Side-chain changes in a nanobody against a Knr4/Smi1-like protein

The starting design is a nanobody that sits with all three CDR loops against its target, a Knr4/Smi1-like domain-containing protein from Alphaproteobacteria. Nothing here has been assayed, and every structure and effect on binding is a model's prediction.

Target sequence: MLEGRDWYAVSGATAEALTQLRMVAPESLPARYLNLLAFSDGGEGPLAVQPYNLCLDSAMTVAETINSENNGQADLQGFLIFGSNGGGEYLAFDTREEAPWPVVVIDMVAGGNSASVIAPDFDAFYDRIGFEAEVA

Starting nanobody: QVQLVESGGGLVQAGGTLKLSCAASGSISEFISMAWYRQAPGKQRELVASILRFGFKNYADSVKGRFTISKDNAENTLYLRMNSLKPEDTAVYYCKAFGYGLGRYYGYWGQGTQVTVSS

Structure prediction before any mutation:
Amino acid sequence: MLEGRDWYAVSGATAEALTQLRMVAPESLPARYLNLLAFSDGGEGPLAVQPYNLCLDSAMTVAETINSENNGQADLQGFLIFGSNGGGEYLAFDTREEAPWPVVVIDMVAGGNSASVIAPDFDAFYDRIGFEAEVA
Amino acid sequence: QVQLVESGGGLVQAGGTLKLSCAASGSISEFISMAWYRQAPGKQRELVASILRFGFKNYADSVKGRFTISKDNAENTLYLRMNSLKPEDTAVYYCKAFGYGLGRYYGYWGQGTQVTVSS
Repeated sequence: MLEGRDWYAVSGATAEALTQLRMVAPESLPARYLNLLAFSDGGEGPLAVQPYNLCLDSAMTVAETINSENNGQADLQGFLIFGSNGGGEYLAFDTREEAPWPVVVIDMVAGGNSASVIAPDFDAFYDRIGFEAEVA
Repeated sequence: QVQLVESGGGLVQAGGTLKLSCAASGSISEFISMAWYRQAPGKQRELVASILRFGFKNYADSVKGRFTISKDNAENTLYLRMNSLKPEDTAVYYCKAFGYGLGRYYGYWGQGTQVTVSS
């Protein structure tokens, strides 16, 4: 899990935390994402694609966000937020699509209409975690 | 609600050094990130440097090697050490904090501190 990558790890999610997340989340949560949380229940590092940082939300933070329906922000319906860039952008699964869900970036001010696909699924997104972006 | 107050700005000659501080009215240890932004007259506000909760740092290309971001969780203060200052660094510098609580992401901004670099 993220071996040899630039990642500031924390303790992995407990089985109870992952169970709470699975109880409220859609059944199609990617296995790689759940394994990442089991390895590091949060944490941070560079991302090789826009938005260039991943601040991973803990399993319990994600469960809270689902239960609050993205804190009542209706324009975010259909997005499962799992993190941010720490600088005004959400990282989310686009659950409006069939699984495996695309990973999108969402501008926090512009909201759901700003959603832009950055990976076709979480496995593709995972390959970008912990690497600096290439110089264009 | 957290308030952020910047200080340490001023007038300095090119090649000089300044250290900016951003004092928070509450704990900074749980913020997802803190950052310095700057805005020069007639330009958009731009990111200068950020520090994530666990210490990962980012810098704008224009300041890499000259500026250092740091924070002190015990003193609830964010810093920006600016070395080798250039006239192009002249701007209002803003502190930003970004966090999560009660199912919601929150951002807080300071009021800014002026940095002026004379040639």

Residues are numbered sequentially along each chain, not by an antibody scheme. In CDR1, Ile32 rests on the target's Cys55 and Ser33 meets its Gly86. In CDR2, the backbone from Arg53 to Phe56 hydrogen bonds to the target's strand residue Glu44, while Phe54 and Phe56 lie against the loop carrying its Tyr8. CDR3 reaches the target's Met108 through Phe98, its helical Thr61 and Thr65 through Tyr100, and its Asp57, Ile81 and Tyr90 through Tyr105. Each variant is made from the incumbent, the best design so far, and compared with it.

The first variant changes serine 33 to proline in CDR1 and asparagine 58 to serine in CDR2. Ser33 lies against the target's Gly86 and hydrogen bonds to its backbone, and Asn58 hydrogen bonds to the target's Asn53. The variant ranks far worse, and both changes are dropped. The model cannot place it reliably, so there are no new contacts to read. Proline cannot donate a hydrogen bond and may distort CDR1, but either change could be responsible.

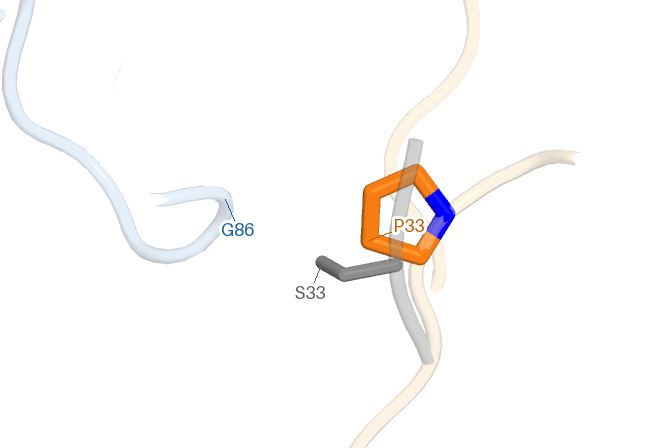
Serine 33 to proline near the target's Gly86, with the variant laid onto the earlier pose, the old side chain gray, the new one orange and target residues blue. These views use one predicted model apiece and draw its polar contacts as dashes; the description keeps to bonds found in a majority of the models.

The next variant takes asparagine 58 to tyrosine and, in CDR3, tyrosine 100 to lysine. Asn58 bonds to the target's Asn53, while Tyr100 leans on the target's Thr61 and hydrogen bonds to that residue's backbone and to Thr65. By the model, this pair is less likely to bind, and the starting design stays. Tyr58 finds the target's Tyr52, and Lys100 still touches Thr61 but without the hydrogen bonds. A flexible, charged chain may cover the helix less well than a ring, though the changes are not tested separately.

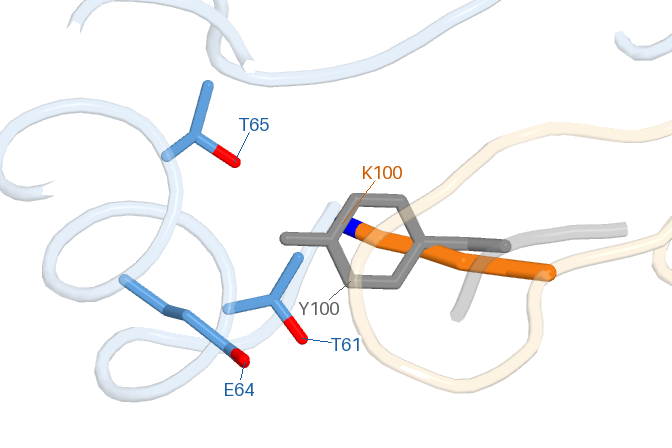
Tyrosine 100 to lysine, with the target's Thr61, Glu64 and Thr65.

Glycine 55 to serine in CDR2 comes with tyrosine 100 to phenylalanine. Gly55 meets the target's Glu44 through its backbone, and Tyr100 bonds to the helix at Thr61 and Thr65. This variant ranks better and becomes the incumbent, carrying both changes forward. Ser55 keeps the backbone bond, and Phe100 gives up the hydroxyl's bonds and lies against the target's Thr61 and Glu64. Elsewhere, the binder's Asn58 loses its hydrogen bond and its framework Tyr37 gains one to the backbone of the target's Gly87. The helix may need only a nonpolar ring, or serine may steady CDR2, and neither change can take the credit alone.

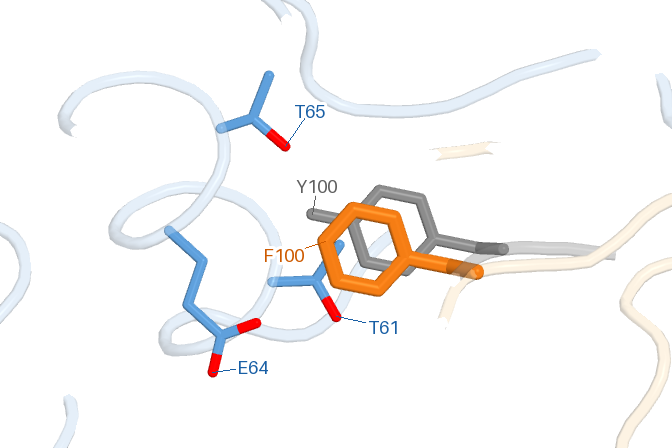
Tyrosine 100 to phenylalanine, beside the target's Thr61, Glu64 and Thr65.

Phenylalanine 98 to leucine alters the CDR3 residue that rests on the target's Met108. The result ranks far worse, so Phe98 stays. Leu98 still reaches Met108 and also touches the target's Gly86, while the binder's Gly103 and Arg104 gain backbone bonds to the target. The contacts do not explain the loss, although a flat ring may fit against methionine or support CDR3 in a way a branched chain cannot.

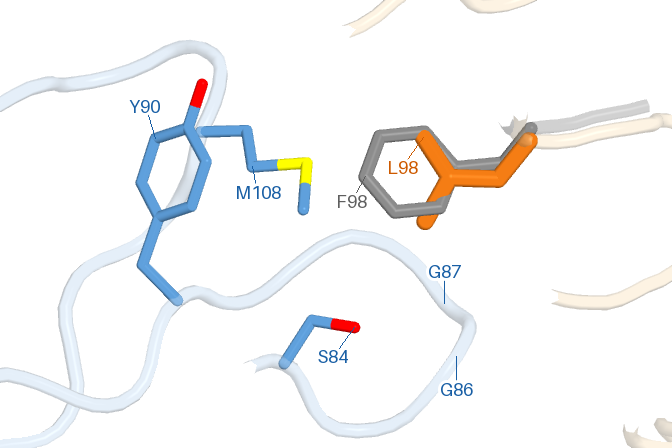
Phenylalanine 98 to leucine, among the target's Ser84, Gly86, Gly87, Tyr90 and Met108.

In CDR2, phenylalanine 54 to arginine replaces a ring that covers the target's Tyr8, Val10 and Glu44. The model finds this variant far less likely to bind, and it is set aside. Arg54 keeps the backbone bond to Glu44 and still touches Tyr8, but loses Val10. The patch probably wants broad nonpolar cover, for which a positive charge near the glutamate is no substitute.

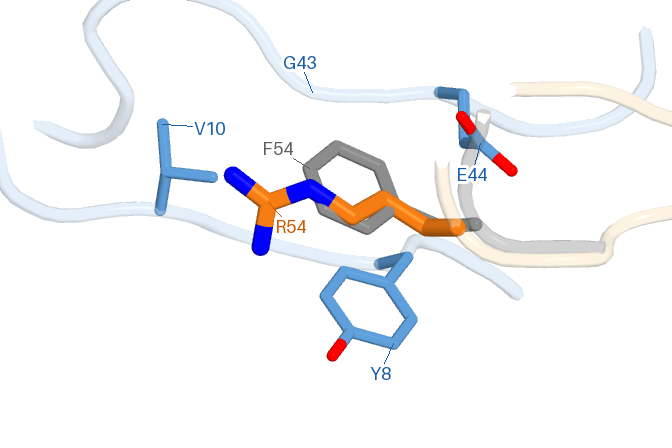
Phenylalanine 54 to arginine, with the target's Tyr8, Val10, Gly43 and Glu44.

Leucine 52 to alanine shortens a CDR2 side chain that touches the target's Glu44, Asn53 and Cys55. The ranking is about the same, and the incumbent keeps its leucine. Ala52 reaches only Glu44, while the binder's Phe56 takes up contact with the target's Asn53. Either that compensates, or the leucine contributes less than its central position suggests.

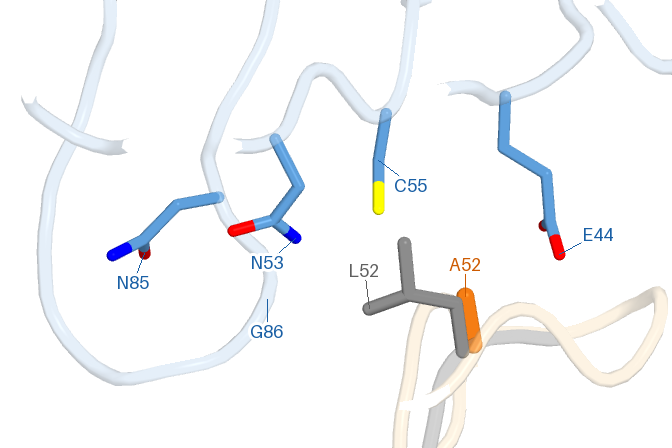
Leucine 52 to alanine, near the target's Glu44, Asn53 and Cys55.

Next door, arginine 53 to threonine changes a residue that meets the target's Glu44 through a backbone hydrogen bond. This one ranks worse and is not kept. Thr53 makes the same bond, so the contacts leave the drop unexplained. Arginine's charge may suit this acidic target, or a branched residue may sit poorly in the turn.

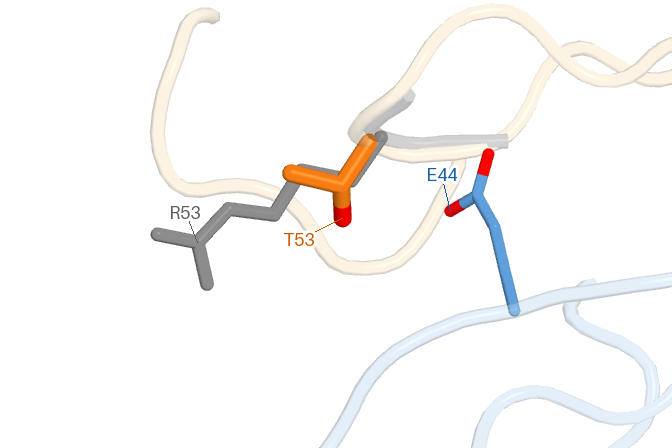
Arginine 53 to threonine, beside the target's Glu44.

Back in CDR1, isoleucine 32 to aspartate replaces the side chain lying on the target's Cys55. Binding becomes far less likely, by the model, and Ile32 stays. No dependable pose emerges. The likely cause is a carboxylate placed on a nonpolar spot, where it would have to shed water and might be repelled by the target's Asp57.

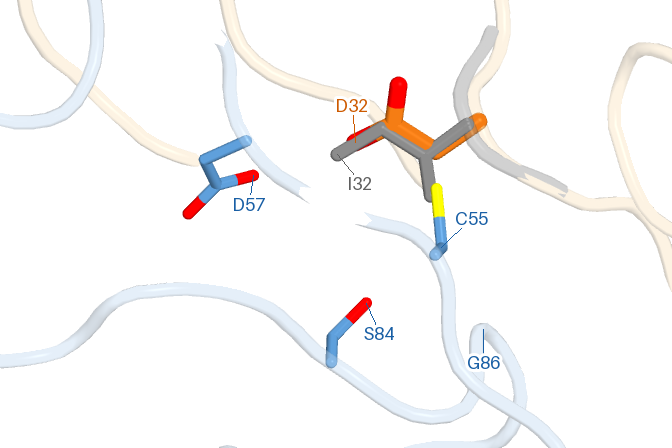
Isoleucine 32 to aspartate, with the target's Cys55, Asp57, Ser84 and Gly86.

Another variant pairs arginine 53 to asparagine with glycine 103 to lysine in CDR3. Both old residues bond through the backbone, Arg53 to the target's Glu44 and Gly103 to its Asn71. The pair ranks far worse and is discarded. The model settles on no convincing arrangement of the complex. Losing arginine may hurt as it does with threonine, and CDR3 may need glycine's flexibility, but their shares are unknown.

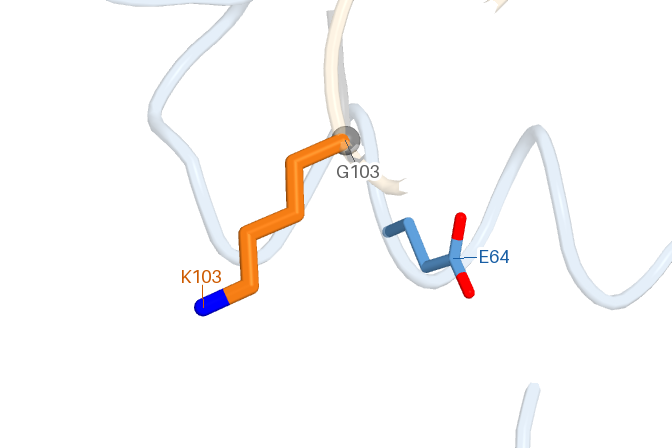
Glycine 103 to lysine, with the target's Glu64.

Phenylalanine 56 to isoleucine swaps a CDR2 ring that lies across the target's Asp6, Glu44, Gly45 and Pro46. By the model, the variant is about as likely to bind as the incumbent, which stays. Ile56 keeps the backbone bond to Glu44 and touches the target's Tyr8, Glu44 and Gly45, while the binder's Asn58 regains its hydrogen bond. A sizeable nonpolar side chain seems to be enough here, with or without a ring.

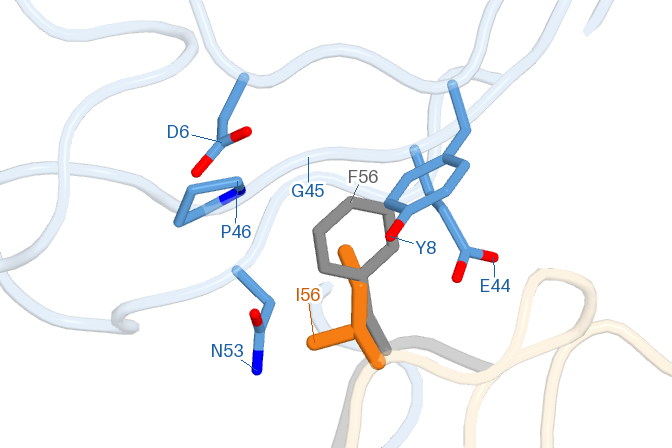
Phenylalanine 56 to isoleucine, among the target's Asp6, Tyr8, Glu44, Gly45 and Pro46.

Leucine 52 to phenylalanine is combined with phenylalanine 98 to tyrosine. Leu52 touches the target's Glu44, Asn53 and Cys55, and Phe98 its Met108. Together they rank far worse, and neither is kept. Phe52 holds the leucine's contacts and adds the target's Asn85, while Tyr98 leaves Met108 for Gly86. Crowding at 52 or a poorly accommodated hydroxyl at 98 could each account for the fall.

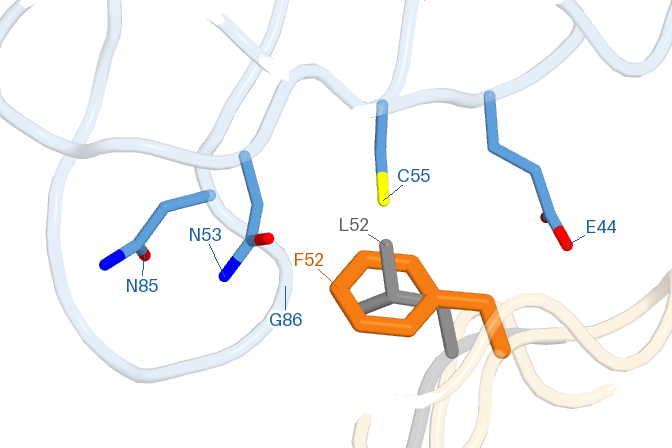
Leucine 52 to phenylalanine, with the target's Glu44, Asn53, Cys55 and Asn85.

Asparagine 58 to phenylalanine changes a residue that, in the incumbent, only grazes the target's Asn53. The model finds the variant more likely to bind, and it takes over as incumbent. Phe58 lies against the target's Tyr52, probably replacing a marginal polar contact with useful packing between rings. Tyr58 reaches the same partner in the earlier pair, which suggests, without proving, that Lys100 is the liability there.

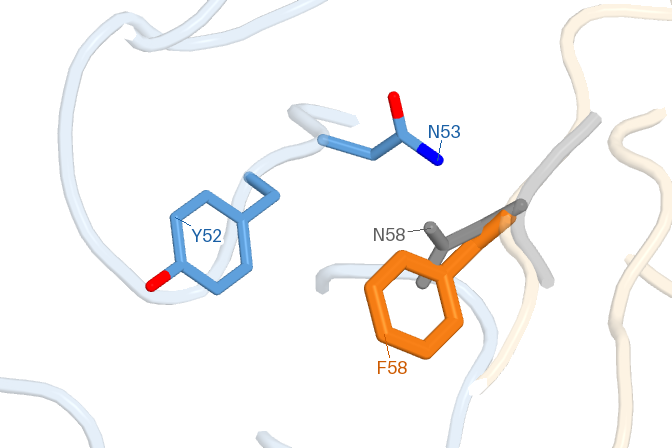
Asparagine 58 to phenylalanine, beside the target's Tyr52 and Asn53.

Phenylalanine 54 to leucine revisits the ring on the target's Tyr8, Val10 and Glu44. It ranks worse, and Phe54 remains. Leu54 keeps those partners and the backbone bond, though the binder's Leu47 loses the target's Gly87 and its Leu52 loses the target's Asn53. Taken with the arginine result, this suggests that nonpolar character helps but the broad ring fills the patch best.

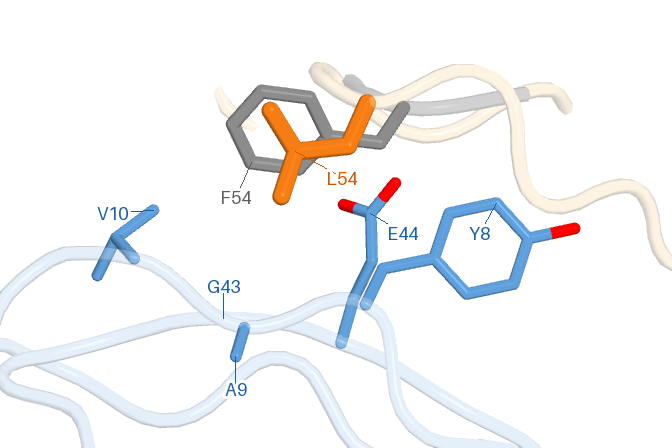
Phenylalanine 54 to leucine, with the target's Tyr8, Ala9, Val10 and Glu44.

Phenylalanine 98 to leucine returns alongside glycine 107 to glutamine, also in CDR3. Phe98 rests on the target's Met108, and Gly107 has no lasting contact with the target. This combination is far less likely to bind, by the model, and is dropped. Leu98 again touches the target's Gly86 and Met108, Gln107 just brushes Met108, and the binder's Tyr105 no longer rests against the target's Asp57. Since Leu98 alone also ranks far worse, it is the probable cause, and the glutamine does not rescue it.

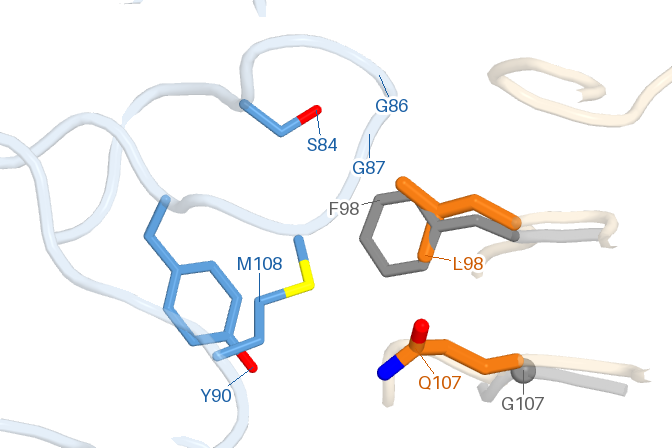
Phenylalanine 98 to leucine and glycine 107 to glutamine, near the target's Gly86, Gly87, Tyr90 and Met108.

Phenylalanine 58 to tryptophan enlarges the ring lying on the target's Tyr52. The variant ranks better and becomes the incumbent. Trp58 has the same partner, so no new contact explains the gain, but the larger indole plausibly covers more of the tyrosine.

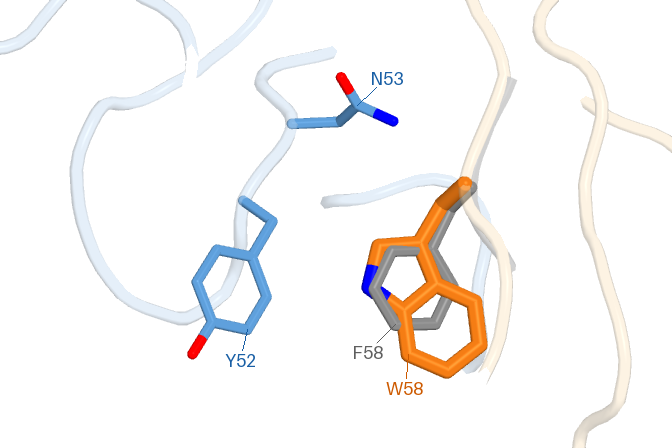
Phenylalanine 58 to tryptophan, beside the target's Tyr52 and Asn53.

That variant is the best overall. It carries glycine 55 to serine, asparagine 58 to tryptophan and tyrosine 100 to phenylalanine, ranks far better than the start, and has a confidently predicted interface.

Final nanobody: QVQLVESGGGLVQAGGTLKLSCAASGSISEFISMAWYRQAPGKQRELVASILRFSFKWYADSVKGRFTISKDNAENTLYLRMNSLKPEDTAVYYCKAFGFGLGRYYGYWGQGTQVTVSS

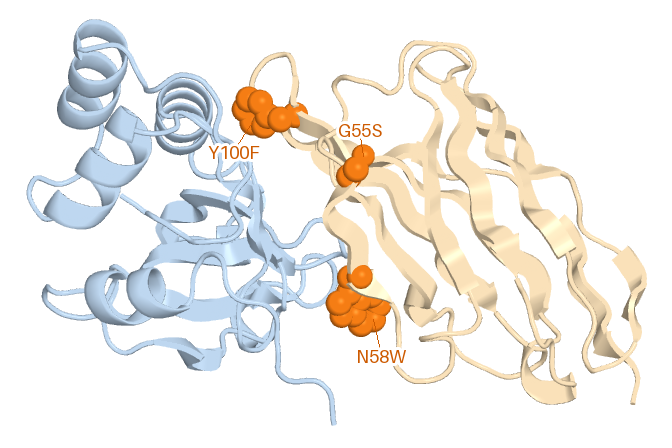
The whole final complex, with the target pale blue, the binder pale orange and the side chains that differ from the start as orange spheres.

Against this target, the predictions favor nonpolar and especially aromatic side chains around a CDR2 backbone bonded to the target's Glu44. They favor binder Phe54 on the target's Tyr8 and Val10, Phe98 on its Met108, Ile32 on its Cys55, and a large ring at 58, best of all tryptophan, on its Tyr52. Arg53 is preferred to threonine, and Ser55 and Phe100 are supported as a pair. Binder Tyr105 is never varied, so its importance is untested. There is latitude for alanine at 52 and isoleucine at 56, though neither brings a gain. The changes to avoid, by the model, are aspartate at 32, arginine or leucine at 54 and leucine at 98, while Pro33, Phe52, Tyr98, Lys100 and Lys103 are suspect only from paired changes.